# Reading the interface between a minibinder and a Treponema PsbP-domain protein

A glutamine stands among hydrophobic side chains on the strands of this target, a PsbP C-terminal domain-containing protein from Treponema. The starting design, a 66-residue minibinder, laid its first helix across those strands and hydrogen-bonded to the glutamine through a serine, while its second helix met the edges of the site. Every structure and binding effect described here was computed, not measured.

Target sequence: MKRFLSILFFAFIFMTYLSAQDYYTDDFKDFTFEMPDGWETTNYPGLKYKIICGDSVKGYNQNMIFISEEISASIDEVVEEYITGKEDTAGLISGSKIISHGKFENNYNIESRKLIMEVSDEKNILKQYFYLFRHNNILYICAATLPDDTNAEIVEMLDASMKTFQIFNKKEEE

Starting binder: MSYPQSILLIASLKGLIMELYPKFQKALKKAEDEGDEEAEEEIIKDFDEWVEEQEKKIREVVERRQ

A model of the two together, with the target as the first chain:
């Protein structure tokens, strides 16, 4: 019996099992969080980012997406530049306005901010909840998009989920 | 090269993609129901390429205004 085949098979099973559990792991396994209750990862092989979907409300799927990018700016500079530069880029996301921004208390003391934006057109009013986390010159952003009249309990579930956001890569701390 | 403005705008756009997601999901489900694996791959590829093009456009606009 070949050890290498067993290791590869087990690793494959483990990877598929993790994608079916109540937590999210990115492609490089450098962060996790506990998913909001009842939300599911949309698994489309070949798509370069994942979409986490909640219930469909009024024909709109509540969703979360994540991006990360290496930055030199501080998290406060990111928020400030977005706030002050919005008028210069107003044509990119029409009908948007910032509702609030501030510090976010994460369970693992990761430098975190939360920003709430409203996006509207003639038919729809949506709220976007941004959770920003900065660690080792990497900015992680969760964007959760919900209809404006979404139940406050769901918003509380998003906050609870993002409080569990955790970064695995410990080598920079040495 | 990383402009803080563009990062949040890209995140915002990706979250709003759900106006397109019902149409994408419907097309993909039709291909799945028909057992057309080649169509499934093409639909996913076209969607991903469209997203990348929007990201590129946002970064270019922000860079020009800096």

Each trial mutated the template, meaning the best design up to that point.

## The two binder helices

Trial 1, V51E/R59P, gave a large predicted loss. In helix 2, V51 had rested on target Y49 and R59 had formed a salt bridge with target E69. The variant could not be placed reliably, but either a charge against the ring or a helix-breaking proline might have been responsible.

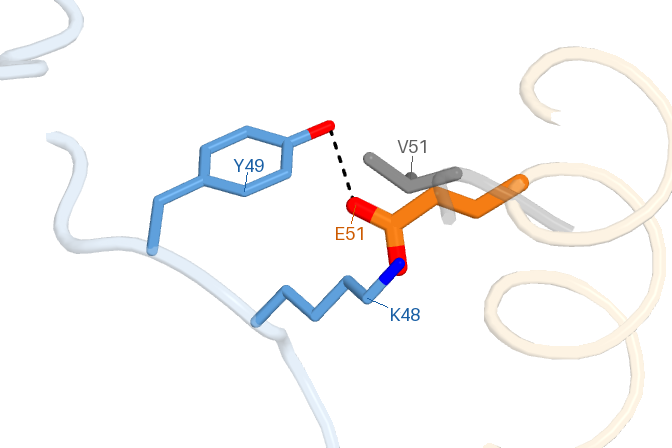
V51E near target K48 and Y49, with the old side chain gray, the new one orange and target residues blue. In every panel, a dashed line is a polar contact in that particular model; a bond that most other predictions lack is treated as absent in the text.

In trial 2, E19Q/D48L sent computed binding sharply down and left the pose uncertain. Binder E19 had no consistent partner, whereas D48 had touched target L47 and hydrogen-bonded to the backbone of target K48. A leucine side chain cannot make that bond, which may explain part of the loss.

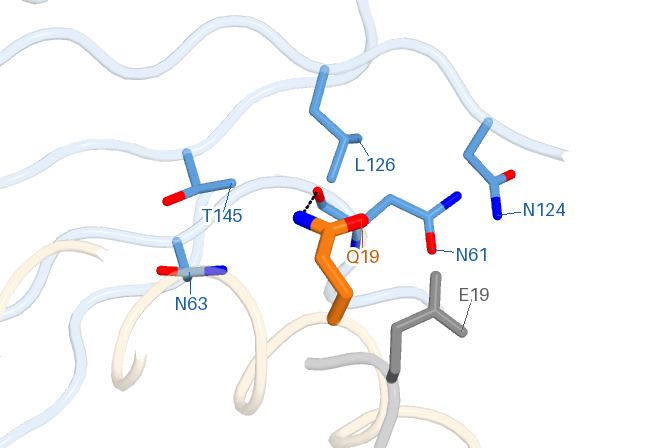
E19Q with target N61, N63 and L126.

Trial 3, I7G/L8A, was predicted to diminish binding greatly. Early in helix 1, I7 had met target E69, L139 and I141, and L8 had nestled among target Y82, F130, L132 and I141. No dependable pose emerged, plausibly because so much hydrophobic bulk was removed at once.

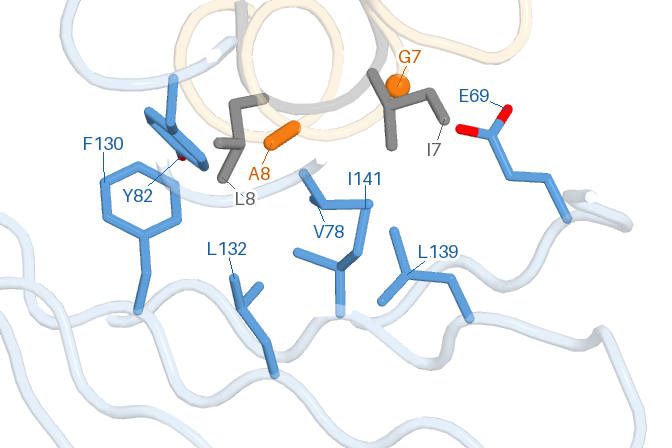
I7G/L8A among target Y82, F130, L132 and I141.

For K14V/Y21F, trial 4, the predicted effect was negative. Binder K14 had lain along target Y49, I65 and I67, and Y21 against target T42, I51 and C53. Valine lacks lysine's reach and phenylalanine lacks tyrosine's hydroxyl, but without a trustworthy pose the cause remained open.

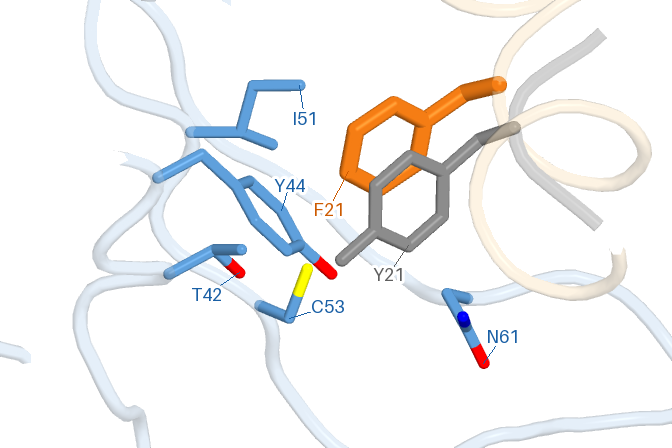
Y21F, laid onto the earlier pose, beside target T42, I51 and C53.

## The middle of helix 1 and the target loops

Trial 5, M18A/P22L, brought a predicted gain and became the template. M18 had touched target N63, while P22 had no regular contact. In a shifted pose, A18 met target I51, L22 covered target I51, C53 and N61, and helix 2 let go of target L47. Leucine may have both filled this patch and steadied the helix, though neither mutation was tested alone.

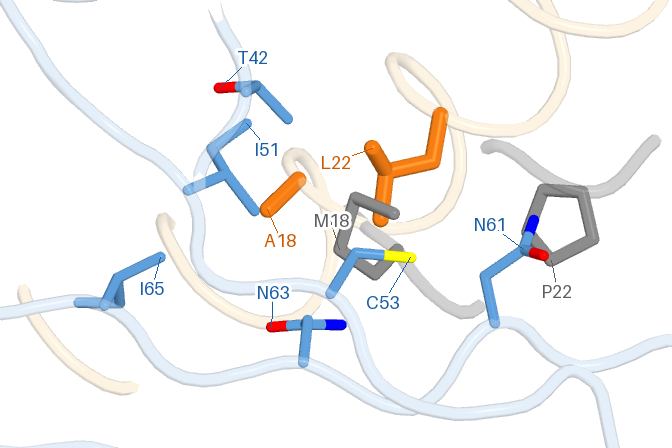
M18A/P22L near target I51, C53 and N61, with the old binder laid onto the new pose.

Computed binding went down with Y21L/K57F in trial 6. As the binder shifted, position 21 traded target L47 and I51 for Y44, and position 57 on helix 2 traded target A90 for G91 and L92. The new contacts apparently did not repay what was lost.

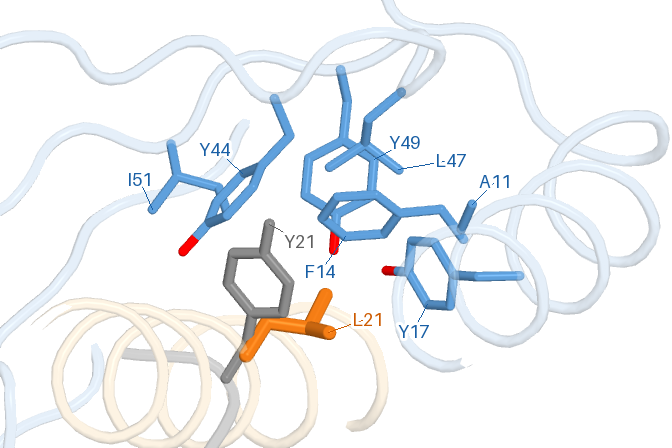
Y21L with target Y44, L47 and I51.

Trial 7 tested E19L alone, with a large predicted loss. In this template, E19 lay against target Y60 and N61 and hydrogen-bonded to both the backbone and side chain of N61. The leucine variant had no reliable placement, suggesting that this loop needed a polar partner.

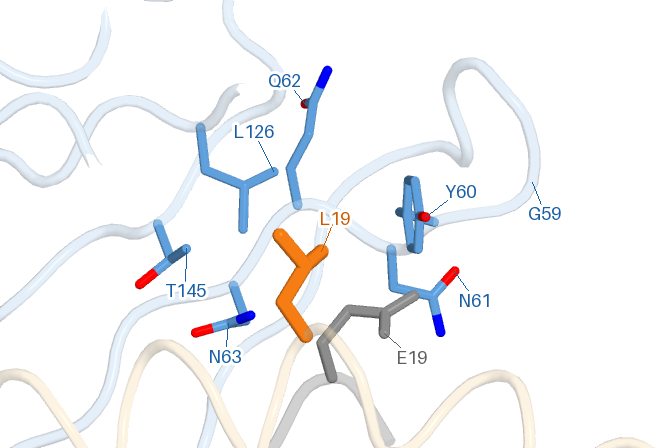
E19L beside target Y60 and N61.

L16M, in trial 8, left predicted binding essentially unchanged. The side chain moved from target I93 to V119 and L126, seemingly an even exchange of hydrophobic neighbours.

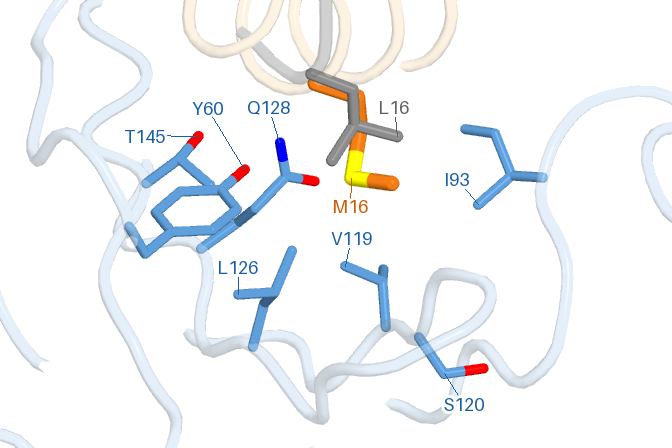
L16M among target I93, V119 and L126.

## The rim of the interface

The predicted effect of R65N in trial 9 was neutral. At the end of helix 2, arginine had held no lasting contact and asparagine only grazed target E87, so little seemed to be at stake.

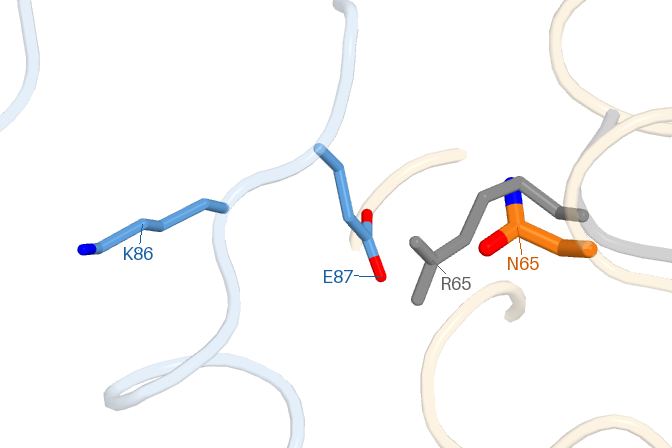
R65N near target K86 and E87.

With P4K/K23E, trial 10, computed binding stayed about level. Position 4, in the binder's opening loop, only brushed the target before and after. Position 23 swapped a hydrogen bond to the backbone of target G59 for one to N61, and binder K26 gained one to target S56, without evident benefit.

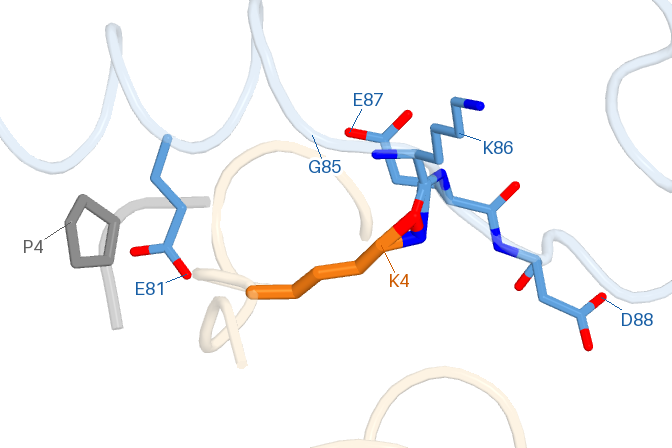
P4K near target E81, with the old binder laid onto the new pose.

Trial 11, Q54K, was predicted to boost binding and was carried forward. On helix 2, Q54 had skimmed target L92, and K54 found no stable partner, so its own contacts did not explain the gain. The pose shifted, bringing binder L22 onto target Y44 and binder K57 onto target L92, which may have helped.

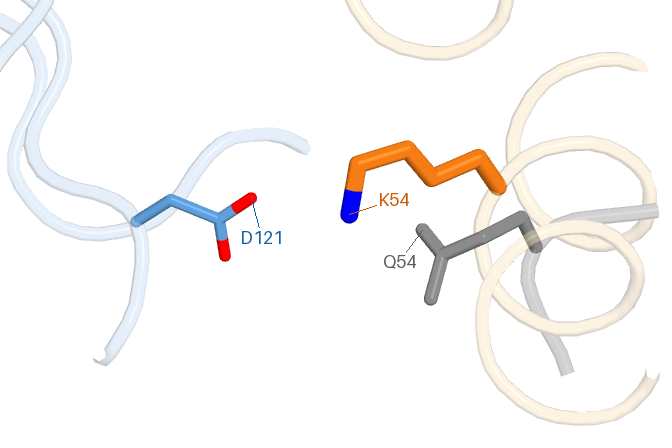
Q54K near target D121, with the old binder laid onto the new pose.

## Helix 1 along the target strands

In trial 12, L16P drove computed binding far down. L16 had contacted target V119 and Q128; P16 met target I93 in a displaced pose, and binder L8 lost target L132. Since methionine had been tolerated here, proline's distortion of the helix was the likely cause.

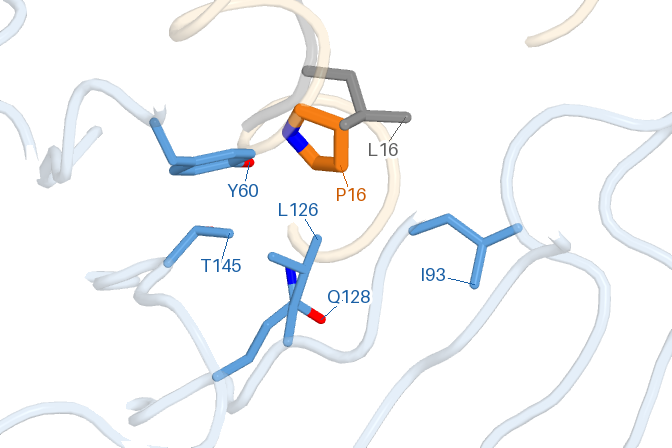
L16P near target I93 and Q128, with the old binder laid onto the new pose.

Trial 13, L22K, had a strongly negative predicted effect. Leucine had spanned target Y44, C53, N61 and N63, of which lysine kept only C53 and N61. Both residues suit helices, so this single mutation pointed to the value of hydrophobic packing at position 22.

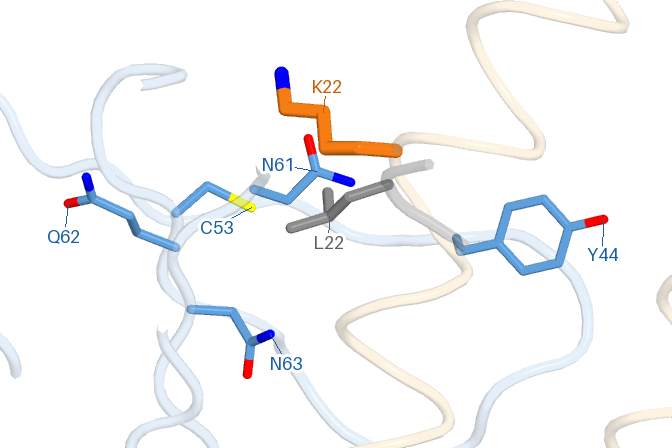
L22K among target Y44, C53, N61 and N63.

L9D/K14L produced a large predicted loss in trial 14. The binder shifted, and position 9 gave up target T89, L92 and I93 for a salt bridge with target K86. Position 14 still touched target Y49 but lost its backbone hydrogen bond to it. The ion pair was perhaps poor compensation for lost nonpolar contact.

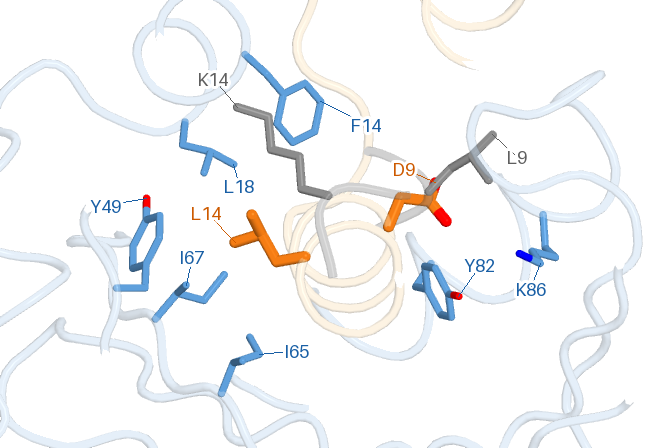
L9D/K14L near target Y49, I65 and K86, with the old binder laid onto the new pose.

Trial 15, L9Y/S12Q, was predicted to diminish binding. Y9 retained leucine's partners, and Q12 kept serine's contacts with target Q128 and F130 while adding Y82 and I93. Farther along, however, binder L22 and Q25 lost target Y44, so the extra bulk may have disturbed the helix's seating.

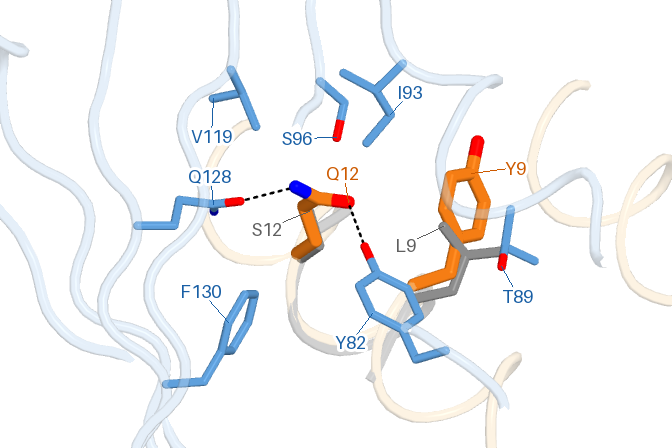
L9Y/S12Q with target Y82, I93, Q128 and F130.

Computed binding fell steeply with A11E/A18S in trial 16, and no credible pose remained. A11 had sat against target I67 and F130, and A18 against target I51. Both mutations put polar groups on hydrophobic surfaces, with the larger, charged glutamate probably harder to accommodate.

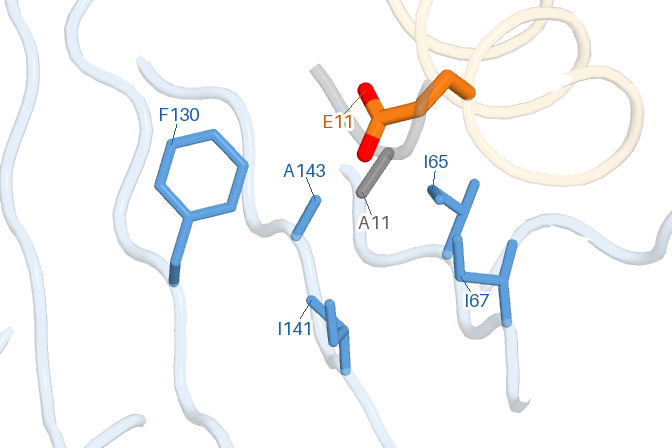
A11E, laid onto the earlier pose, near target I67, F130 and I141.

## The flanks of the hydrophobic face

Trial 17, P4N/V61K, resulted in a predicted loss. Position 4 gave up target A73 and gained a hydrogen bond to target E81, while K61 leaned on target G91 and L92, where valine had only brushed L92. The accompanying shift separated binder L8 from target L132 and binder K57 from target L92, possibly outweighing the additions.

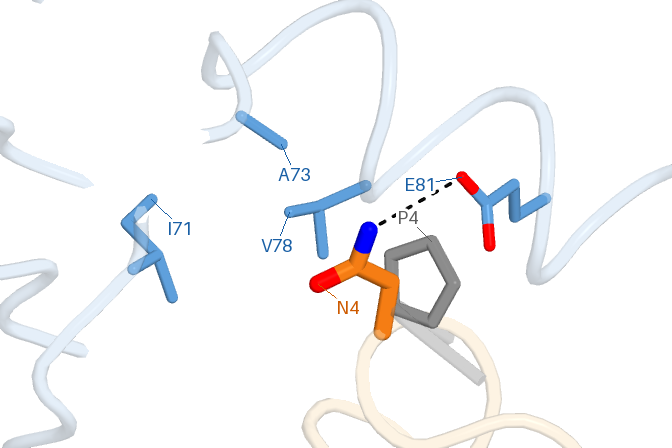
P4N beside target A73, V78 and E81.

With I7G/W50K in trial 18, computed binding went up, and the pair joined the template. G7 kept only faint contact with target I67, E69 and I141, but binder I10 and A11 picked up I67 and I141, respectively. On helix 2, K50 made a salt bridge with target E122, where tryptophan had lacked a steady partner. Either mutation could have contributed. The tolerance of glycine also suggested that L8A had been the greater problem in trial 3, although the templates differed.

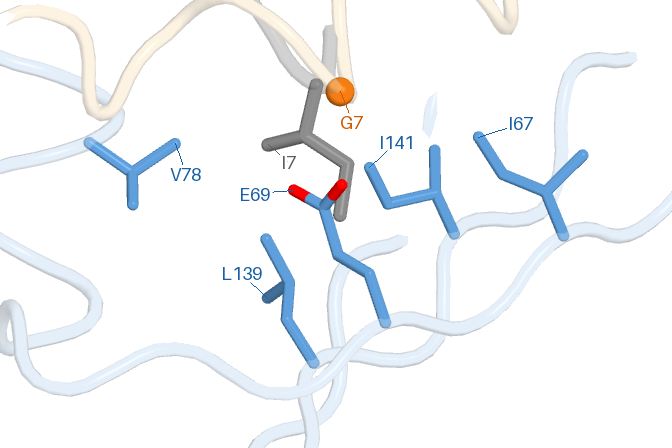
I7G with target I67, E69 and I141.

Trial 19, K14V/E19Y, was predicted to diminish binding severely. Position 14 left target Y49 and I65 for I67, I141 and A143, and position 19 left target N61 for I93, V119, L126 and a hydrogen bond to D121. The binder had adopted a different pose, suggesting that one or both original residues helped to orient it.

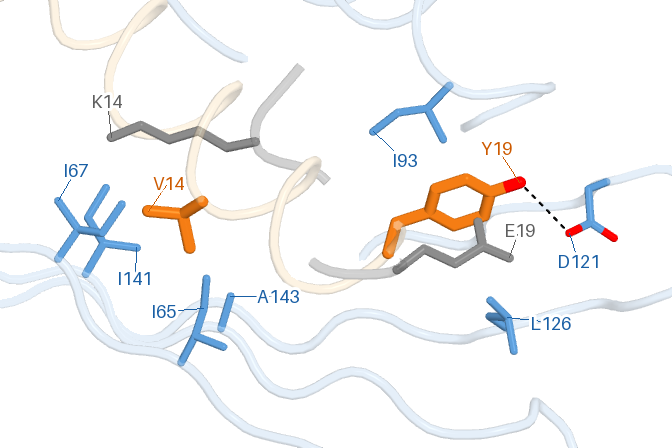
K14V/E19Y near target I67, D121, L126 and I141, with the old binder laid onto the new pose.

## The whole interface

The best design was that of trial 18, carrying I7G/M18A/P22L/W50K/Q54K. It showed a large predicted gain over the start and a confidently modelled interface.

Final binder: MSYPQSGLLIASLKGLIAELYLKFQKALKKAEDEGDEEAEEEIIKDFDEKVEEKEKKIREVVERRQ

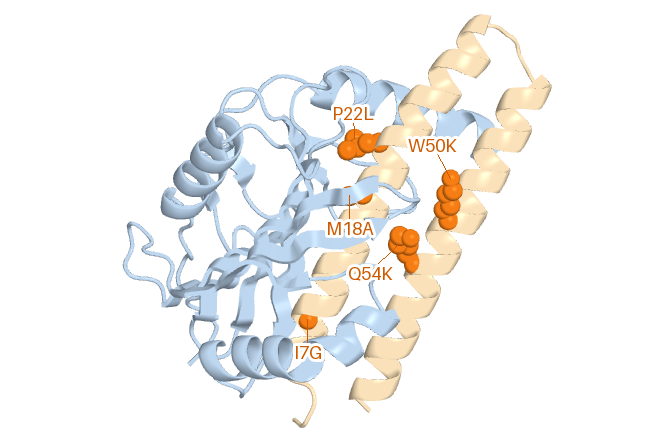
The final complex, with the target pale blue, the binder pale orange and side chains that differ from the start as orange spheres.

The predictions favored an unbroken helix 1 with a closely fitted hydrophobic face. Binder L8 sat against target V78, Y82, F130 and L132, L9 against target Y82 and T89, and L22 across the patch around target Y44 and C53. Small alanines suited positions 11 and 18, position 16 accepted leucine or methionine, and position 7 could do without bulk, at least alongside K50.

Among polar residues, they favored binder S12 at target Q128, the long K14 beside target Y49, and E19 at target N61. Lysines at 50 and 54 on helix 2 complemented target E122 and D121, forming salt bridges in the final model.

The clearest things to avoid, each isolated by a single mutation, were proline at 16, leucine at 19 and lysine at 22. Paired mutations argued more tentatively against acidic residues at 9, 11 or 51, proline at 59, and shortening L8 or K14. Extra contacts alone did not ensure a predicted gain, particularly when existing packing was lost elsewhere.